How can a small protein grip a surface where greasy side chains lie among backbone groups that need hydrogen-bond partners? This site on lactoylglutathione lyase, made mostly of strands and loops, poses that problem: covering its valines, methionines and aromatic rings is favorable, but stripping water from the polar groups between them has a cost. Every structure and outcome described here is computed, and none is measured.

Target sequence: MIHQVGQIMLYVNNQDEALTFWTEKAGFHVVAKEDNGQGMKWIEIAPSLKAETSFVLHDKQTIAKLQPELELHTPSIMFFTEDLDQLYQDFSNQNITVGDIVDMPSGRVFNFADHENNYFAVMEKKTKTSSK

Starting minibinder, 93 residues: SKYRDSLRAGKNELIVELDDDGVTVEPASEDNGFTKEELASLKREEKRLTKIYKQFKKEHGDDDEEAMEEIREFIMTQVAMAFSLIFLKRKQQ

Structure prediction before any mutation:
Amino acid sequence: MIHQVGQIMLYVNNQDEALTFWTEKAGFHVVAKEDNGQGMKWIEIAPSLKAETSFVLHDKQTIAKLQPELELHTPSIMFFTEDLDQLYQDFSNQNITVGDIVDMPSGRVFNFADHENNYFAVMEKKTKTSSK
Amino acid sequence: SKYRDSLRAGKNELIVELDDDGVTVEPASEDNGFTKEELASLKREEKRLTKIYKQFKKEHGDDDEEAMEEIREFIMTQVAMAFSLIFLKRKQQ
Repeated sequence: MIHQVGQIMLYVNNQDEALTFWTEKAGFHVVAKEDNGQGMKWIEIAPSLKAETSFVLHDKQTIAKLQPELELHTPSIMFFTEDLDQLYQDFSNQNITVGDIVDMPSGRVFNFADHENNYFAVMEKKTKTSSK
Repeated sequence: SKYRDSLRAGKNELIVELDDDGVTVEPASEDNGFTKEELASLKREEKRLTKIYKQFKKEHGDDDEEAMEEIREFIMTQVAMAFSLIFLKRKQQ
């Protein structure tokens, strides 16, 4: 039985620029870097080193040549954060393009763009604290 | 059943309604400052979500309150993402 989502592939036009965006601006961490010595590199990143799911940055042009039928678009991804206002301020201070925060009864959300104008969403989800 | 709520981003507000006819997404004010293209994008989202909502109701029925609450939250979140994206795209121009 499948018990978790392990890795999600993100196909990017420039892996070094994507790495800079996600780690230096968005606060992600490098989990691993691999190079097969034949022009195929991948960079594993995650919001924390304890995250259950990581992203793997692949070079879009390289993958398009190797697997021309593979869908390479960035999927719709919803991130969660415990403090949306703080994250919004941090992203704005890093010059990440952000939409406005939208308030709805079940929570708050905003969109942001990466350096290649892929769009992502972040929703505020506070971790419940045990009262015992 | 009929559900109505709002989404707010600064001074801008959208009203979202879910009923037997589907999903309706409208600015709360006629003087709302959205461009024709922005309104068209909300209308496309409205049509997409209406199809999802009607199919979900057909498969689960209206009397499954837990399922109905889940689909309402899903729809509201999708509209909120489309709403926030409008302002993001304005900043990129």

The binder meets the target through its first strand and second helix. Each trial edits the running best, initially this starting design. Residues belong to the binder unless assigned to the target.

Trial 1. What does Leu7→Arg + Thr77→Ile + Phe87→Tyr do?

Prediction: The effect is negative. Leu7, on the first strand, rests against target Val102 and Met104. On the second helix, Thr77 meets target Met104 and Met123, and Phe87 meets target Asp100. The variant has no reliable pose. Placing charged arginine against a greasy patch may be responsible, but no edit is isolated.

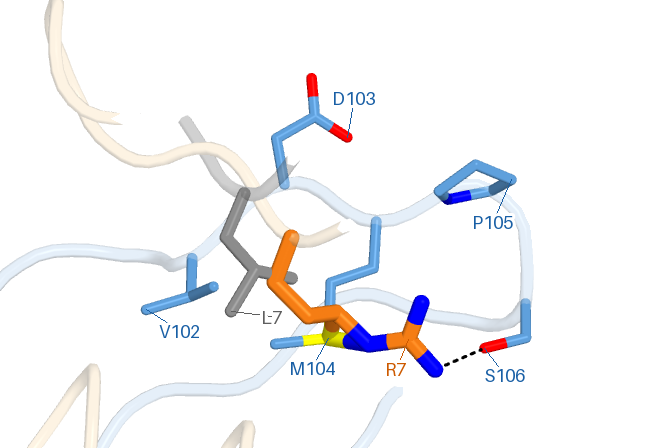
Leu7→Arg near target Val102 and Met104, with the old side chain gray, the new one orange and target residues blue. Dashes in these pictures mark polar contacts in a single prediction; the description keeps to bonds found in a majority of the models.

Trial 2. How does Leu7→Asn + Glu73→Trp fare?

Prediction: The result is negative, with no dependable placement on the target. Polar asparagine may cover leucine's hydrophobic patch poorly, or tryptophan may be too bulky where Glu73, on the second helix, touches target Ser106.

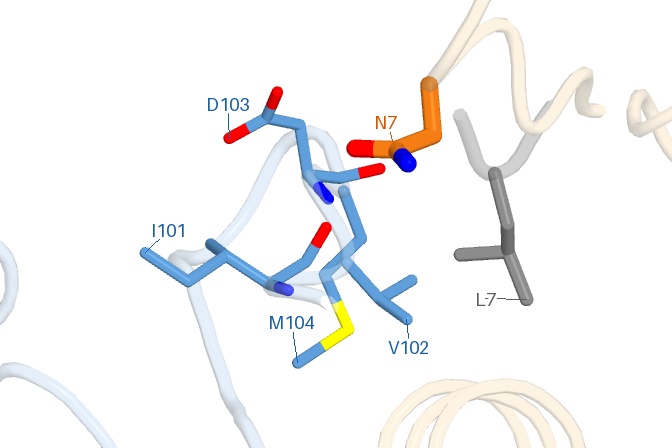
Leu7→Asn, laid onto the earlier pose, near target Val102 and Met104.

Trial 3. What follows from Glu59→Tyr + Met81→Phe?

Prediction: This pair has a negative effect. Position 59, on the first helix, makes no steady target contact either way. Met81, on the second, lies against target Met78 and Ala121. Phenylalanine keeps the alanine contact and adds a backbone hydrogen bond to target Asn111, but loses the methionine, while Ser84 loses target Phe110. A flexible chain may fit here better than a rigid ring.

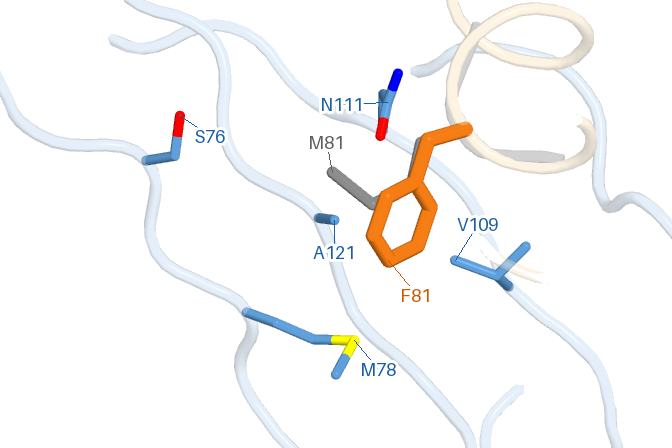
Met81→Phe among target Met78, Asn111 and Ala121.

Trial 4. What about Met76→Val + Thr77→Val, both on the second helix?

Prediction: The effect is roughly neutral, so the starting design stays. Met76 only grazes target Met104 and Pro105, whereas Val76 settles against that methionine. Val77 keeps target Met104 but loses target Met123. The gain and loss may cancel.

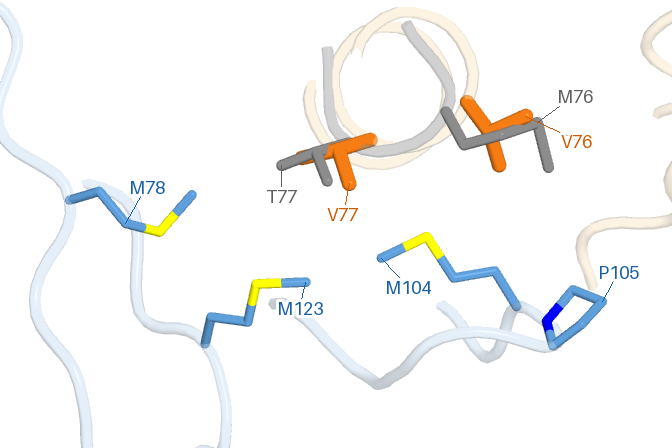
Met76→Val + Thr77→Val near target Met104, Pro105 and Met123.

Trial 5. How does Thr77→Ile + Ser84→Asp compare?

Prediction: The effect is positive, and both edits enter the running best. Ile77 retains target Met104 and Met123, plausibly suiting them better than threonine's hydroxyl does. Further along the helix, Asp84 preserves serine's hydrogen bonds to the backbone of target Asp100 and Asn111, and trades contact with target Phe110 for target Gly99, Asp100 and Val102. Met81 gains a backbone hydrogen bond to target Asn111, and Lys91 bonds to the backbone of target Gly99. Neither edit can be credited alone.

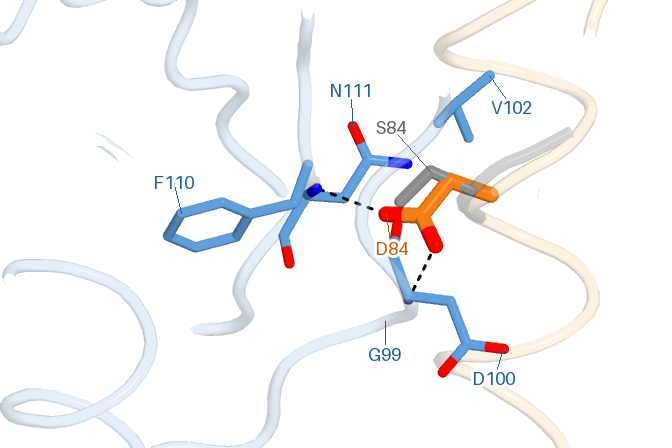
Ser84→Asp beside target Asp100, Phe110 and Asn111.

Trial 6. What comes of Asn32→His + Ser41→Thr + Phe87→Ser?

Prediction: Together they have a negative effect. Positions 32, in a loop, and 41, on the first helix, have no lasting target contact before or after. Ser87 still touches target Asp100 and adds a hydrogen bond to its backbone. Asp84 gains a bond to target Asn111 but stops packing against target Asp100, and Lys91 loses its bond to target Gly99. These mixed changes do not clearly explain the result.

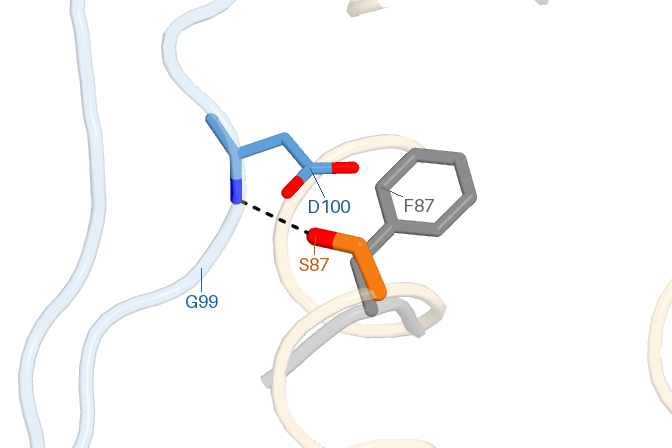
Phe87→Ser beside target Gly99 and Asp100.

Trial 7. What happens with Leu7→Gln + Arg8→Lys + Asp84→Glu?

Prediction: The effect is strongly negative, and no credible pose emerges. Glutamine puts a polar group where Leu7 touches target Met104, and glutamate's extra carbon may overshoot the backbone groups that Asp84 reaches. Arg8 pairs with target Asp103 backbone to backbone, which lysine could in principle also do.

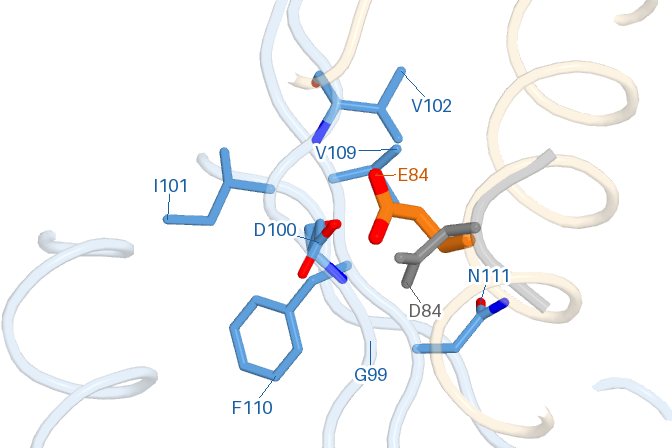
Asp84→Glu, superimposed on the earlier pose, near target Asp100 and Asn111.

Trial 8. Where does Met81→Tyr + Lys91→Tyr lead?

Prediction: To a strongly negative result, with the binder's position uncertain. Near the end of the second helix, Lys91 forms a salt bridge with target Asp100 and hydrogen bonds to target Tyr88 and the backbone of target Val98 and Gly99. Uncharged tyrosine cannot supply that bridge, and a ring at 81 may again fit poorly.

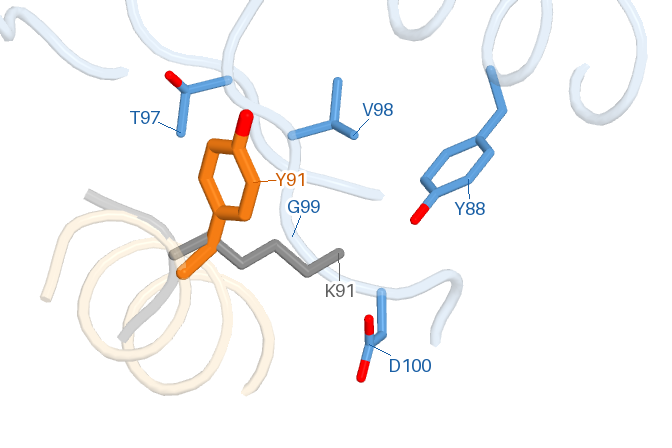
Lys91→Tyr, laid onto the earlier pose, near target Tyr88, Val98 and Asp100.

Trial 9. What does Leu7→Ile + Phe83→Leu + Phe87→Lys do?

Prediction: Its effect is strongly negative. In the running best, Leu7 meets target Met104, Phe83 on the second helix meets target Val102, and Phe87 meets target Asp100. Lysine might seem a natural partner for that aspartate, and the other edits stay hydrophobic, yet the variant yields no trustworthy pose from which to read a cause.

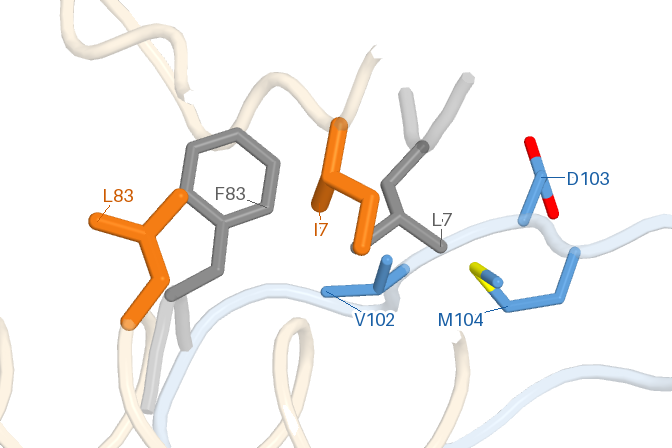
Leu7→Ile + Phe83→Leu near target Val102 and Met104.

Trial 10. How does Asp5→Asn + Phe87→Arg fare?

Prediction: The outcome is strongly negative, leaving the complex poorly defined. Asp5, on the first strand, had touched target Pro105. A positive charge at 87 may compete with Lys91 for target Asp100, which would also fit trial 9, though neither trial isolates it.

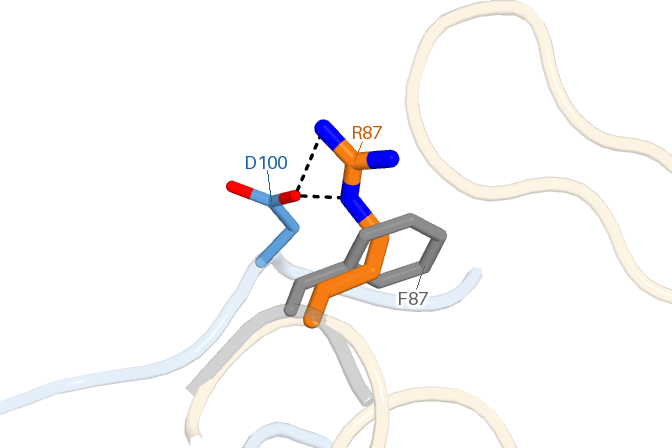
Phe87→Arg beside target Asp100.

Trial 11. What follows from Phe83→Leu + Asp84→Ser + Phe87→Ser?

Prediction: A positive effect follows, and all three edits are carried forward. Leu83 keeps target Val102. The restored Ser84 holds the backbone bonds and regains target Phe110, while Ser87 adds a hydrogen bond to the backbone of target Asp100. Lys91 loses its bond to target Gly99. Leu83 and Ser87 each appeared in a losing combination, so their value probably depends on the accompanying residues.

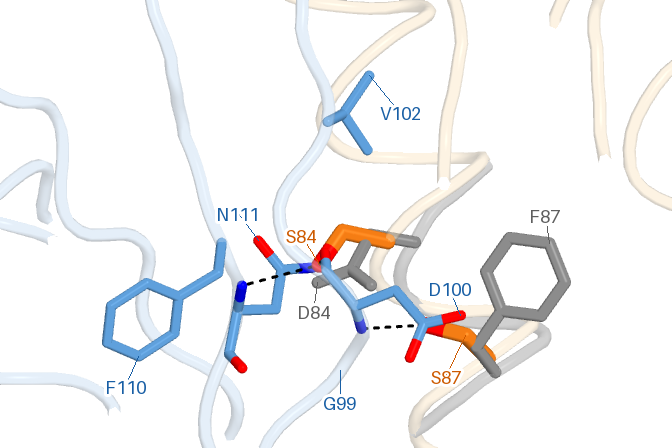
Asp84→Ser + Phe87→Ser near target Asp100, Phe110 and Asn111.

Trial 12. What about Arg8→Asn + Glu70→Thr + Ala80→Tyr?

Prediction: The effect is strongly negative, and the binder cannot be placed with confidence. Ala80, on the second helix, sits against target Val102 and Met104, where tyrosine probably lacks room. Arg8 bonds through its backbone and Glu70 has no steady target contact, making those edits less obvious suspects.

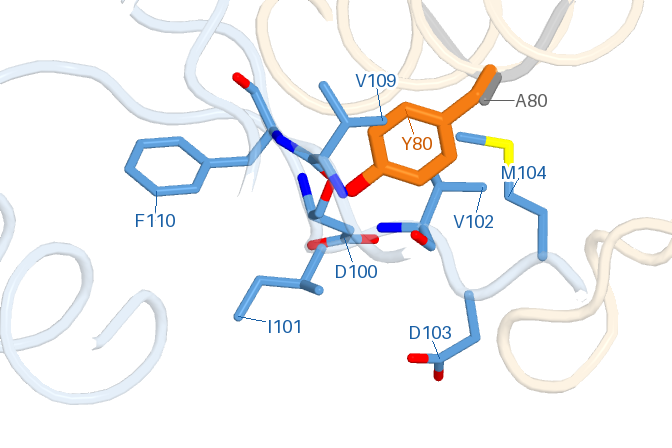
Ala80→Tyr, overlaid on the earlier pose, near target Val102 and Met104.

Trial 13. What comes of Ala9→Glu + Ser84→Ala + Leu85→Phe?

Prediction: This set is strongly negative, with no convincing pose. Glutamate brings charge to where Ala9, on the first strand, touches target Val102. Alanine at 84 removes a hydroxyl suited to bonding the target backbone, and phenylalanine adds bulk where Leu85 meets target Tyr119. Any of these could contribute.

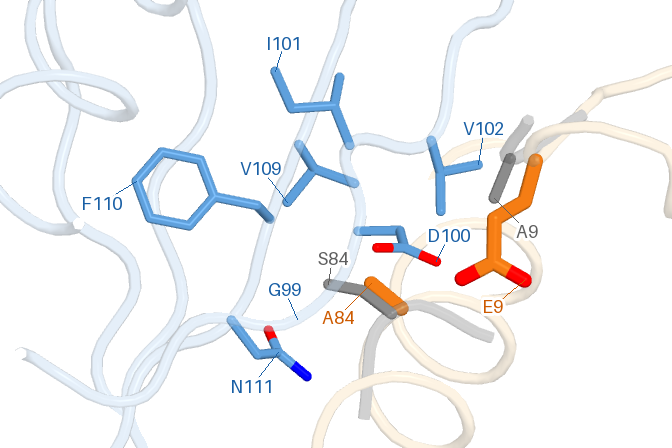
Ala9→Glu + Ser84→Ala near target Asp100, Val102 and Asn111.

Trial 14. How does Ser87→Asn + Gln92→Asn compare?

Prediction: The effect is strongly negative, and the new contacts cannot be trusted. Gln92, at the helix's end, touches target Thr97 and hydrogen bonds to target Asn117 and Tyr119. Asparagine may be too short there, yet poorly shaped to copy Ser87's bond to target Asp100.

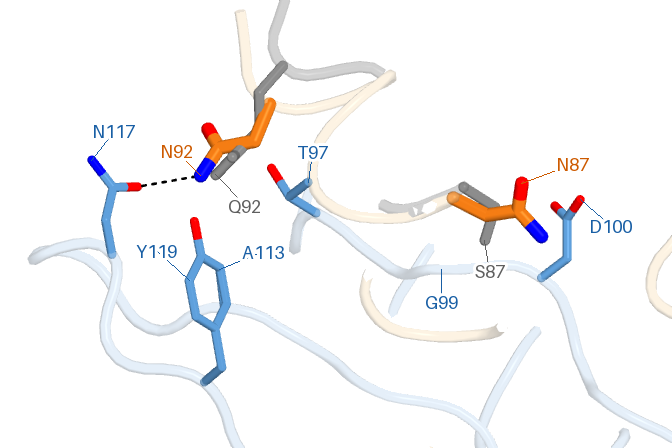
Ser87→Asn + Gln92→Asn near target Asp100, Asn117 and Tyr119.

Trial 15. What happens with Asn12→Gln + Phe74→Tyr?

Prediction: The effect is positive, and both edits join the running best. Neither position 12, on the second strand, nor 74, on the second helix, steadily touches the target before or after, so contacts do not explain the gain. The longer amide or added hydroxyl might help the binder's own fold.

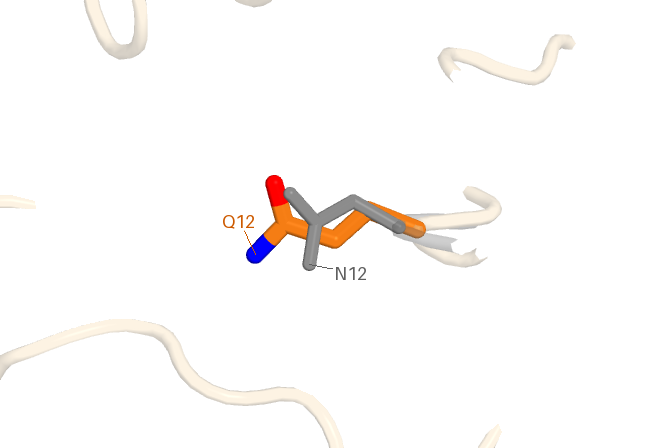
Asn12→Gln, with no target residue close enough to draw.

Trial 16. What does Ala80→Glu + Ser84→Asp do?

Prediction: It has a strongly negative effect and gives no reliable complex. Aspartate at 84 bonded to the target backbone in trial 5, albeit with different neighbors. Suspicion therefore falls on Glu80, which brings bulk and charge against target Val102 and Met104.

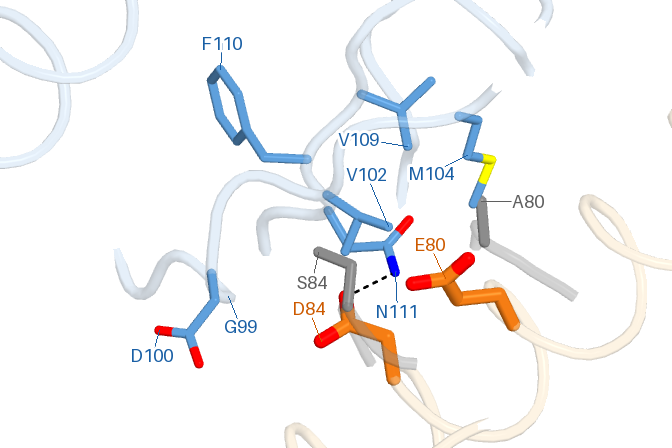
Ala80→Glu + Ser84→Asp near target Val102, Met104 and Asn111.

Trial 17. Where does Arg8→Tyr + Ala80→Leu + Ser84→Arg lead?

Prediction: The result is strongly negative, with the pose unresolved. Tyr8 could in principle keep the backbone pairing with target Asp103. Leucine matches the greasy surface facing position 80 but may be too large, and arginine probably cannot fit where Ser84 approaches the target backbone.

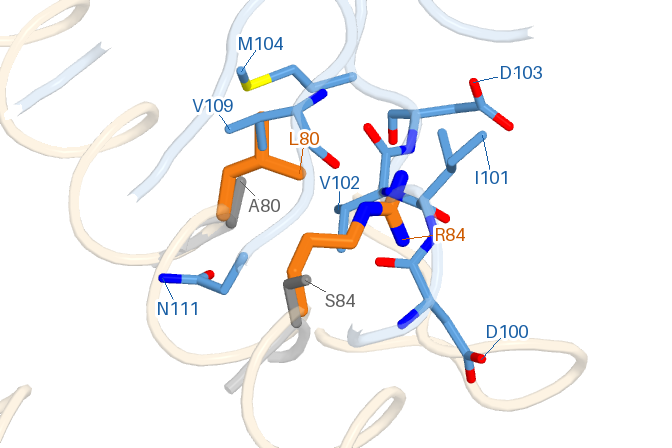
Ala80→Leu + Ser84→Arg, laid onto the earlier pose, near target Val102, Met104 and Asn111.

The overall best comes from trial 15 and carries Asn12→Gln + Phe74→Tyr + Thr77→Ile + Phe83→Leu + Phe87→Ser. It is predicted to be far better than the start, with a confidently modelled interface.

Final sequence: SKYRDSLRAGKQELIVELDDDGVTVEPASEDNGFTKEELASLKREEKRLTKIYKQFKKEHGDDDEEAMEEIREYIMIQVAMALSLISLKRKQQ

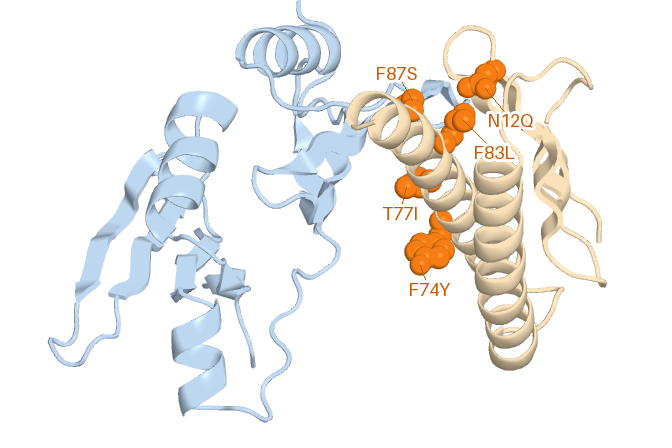
The final complex, target pale blue and binder pale orange, with side chains that differ from the start as orange spheres.

The predictions favor hydrophobic cover for target Val102, Met104 and Met123, shared among Leu7, Ala9, Ile77, Ala80 and Leu83, with flexible Met81 against target Met78 and Ala121. Leu85 meets target Tyr119, and Leu88, never edited, nestles among target residues including Val98, Phe112 and Tyr119.

For the polar groups, they favor backbone pairing at position 8, small hydrogen-bonding side chains at 84 and 87 (serines together in the best design), Lys91 for target Asp100, and Gln92's reach to target Asn117 and Tyr119. They argue against polar residues at 7, bulk at 80, rings at 81, long side chains at 84 and positive charge at 87, although each of these preferences is inferred from edits made in combination.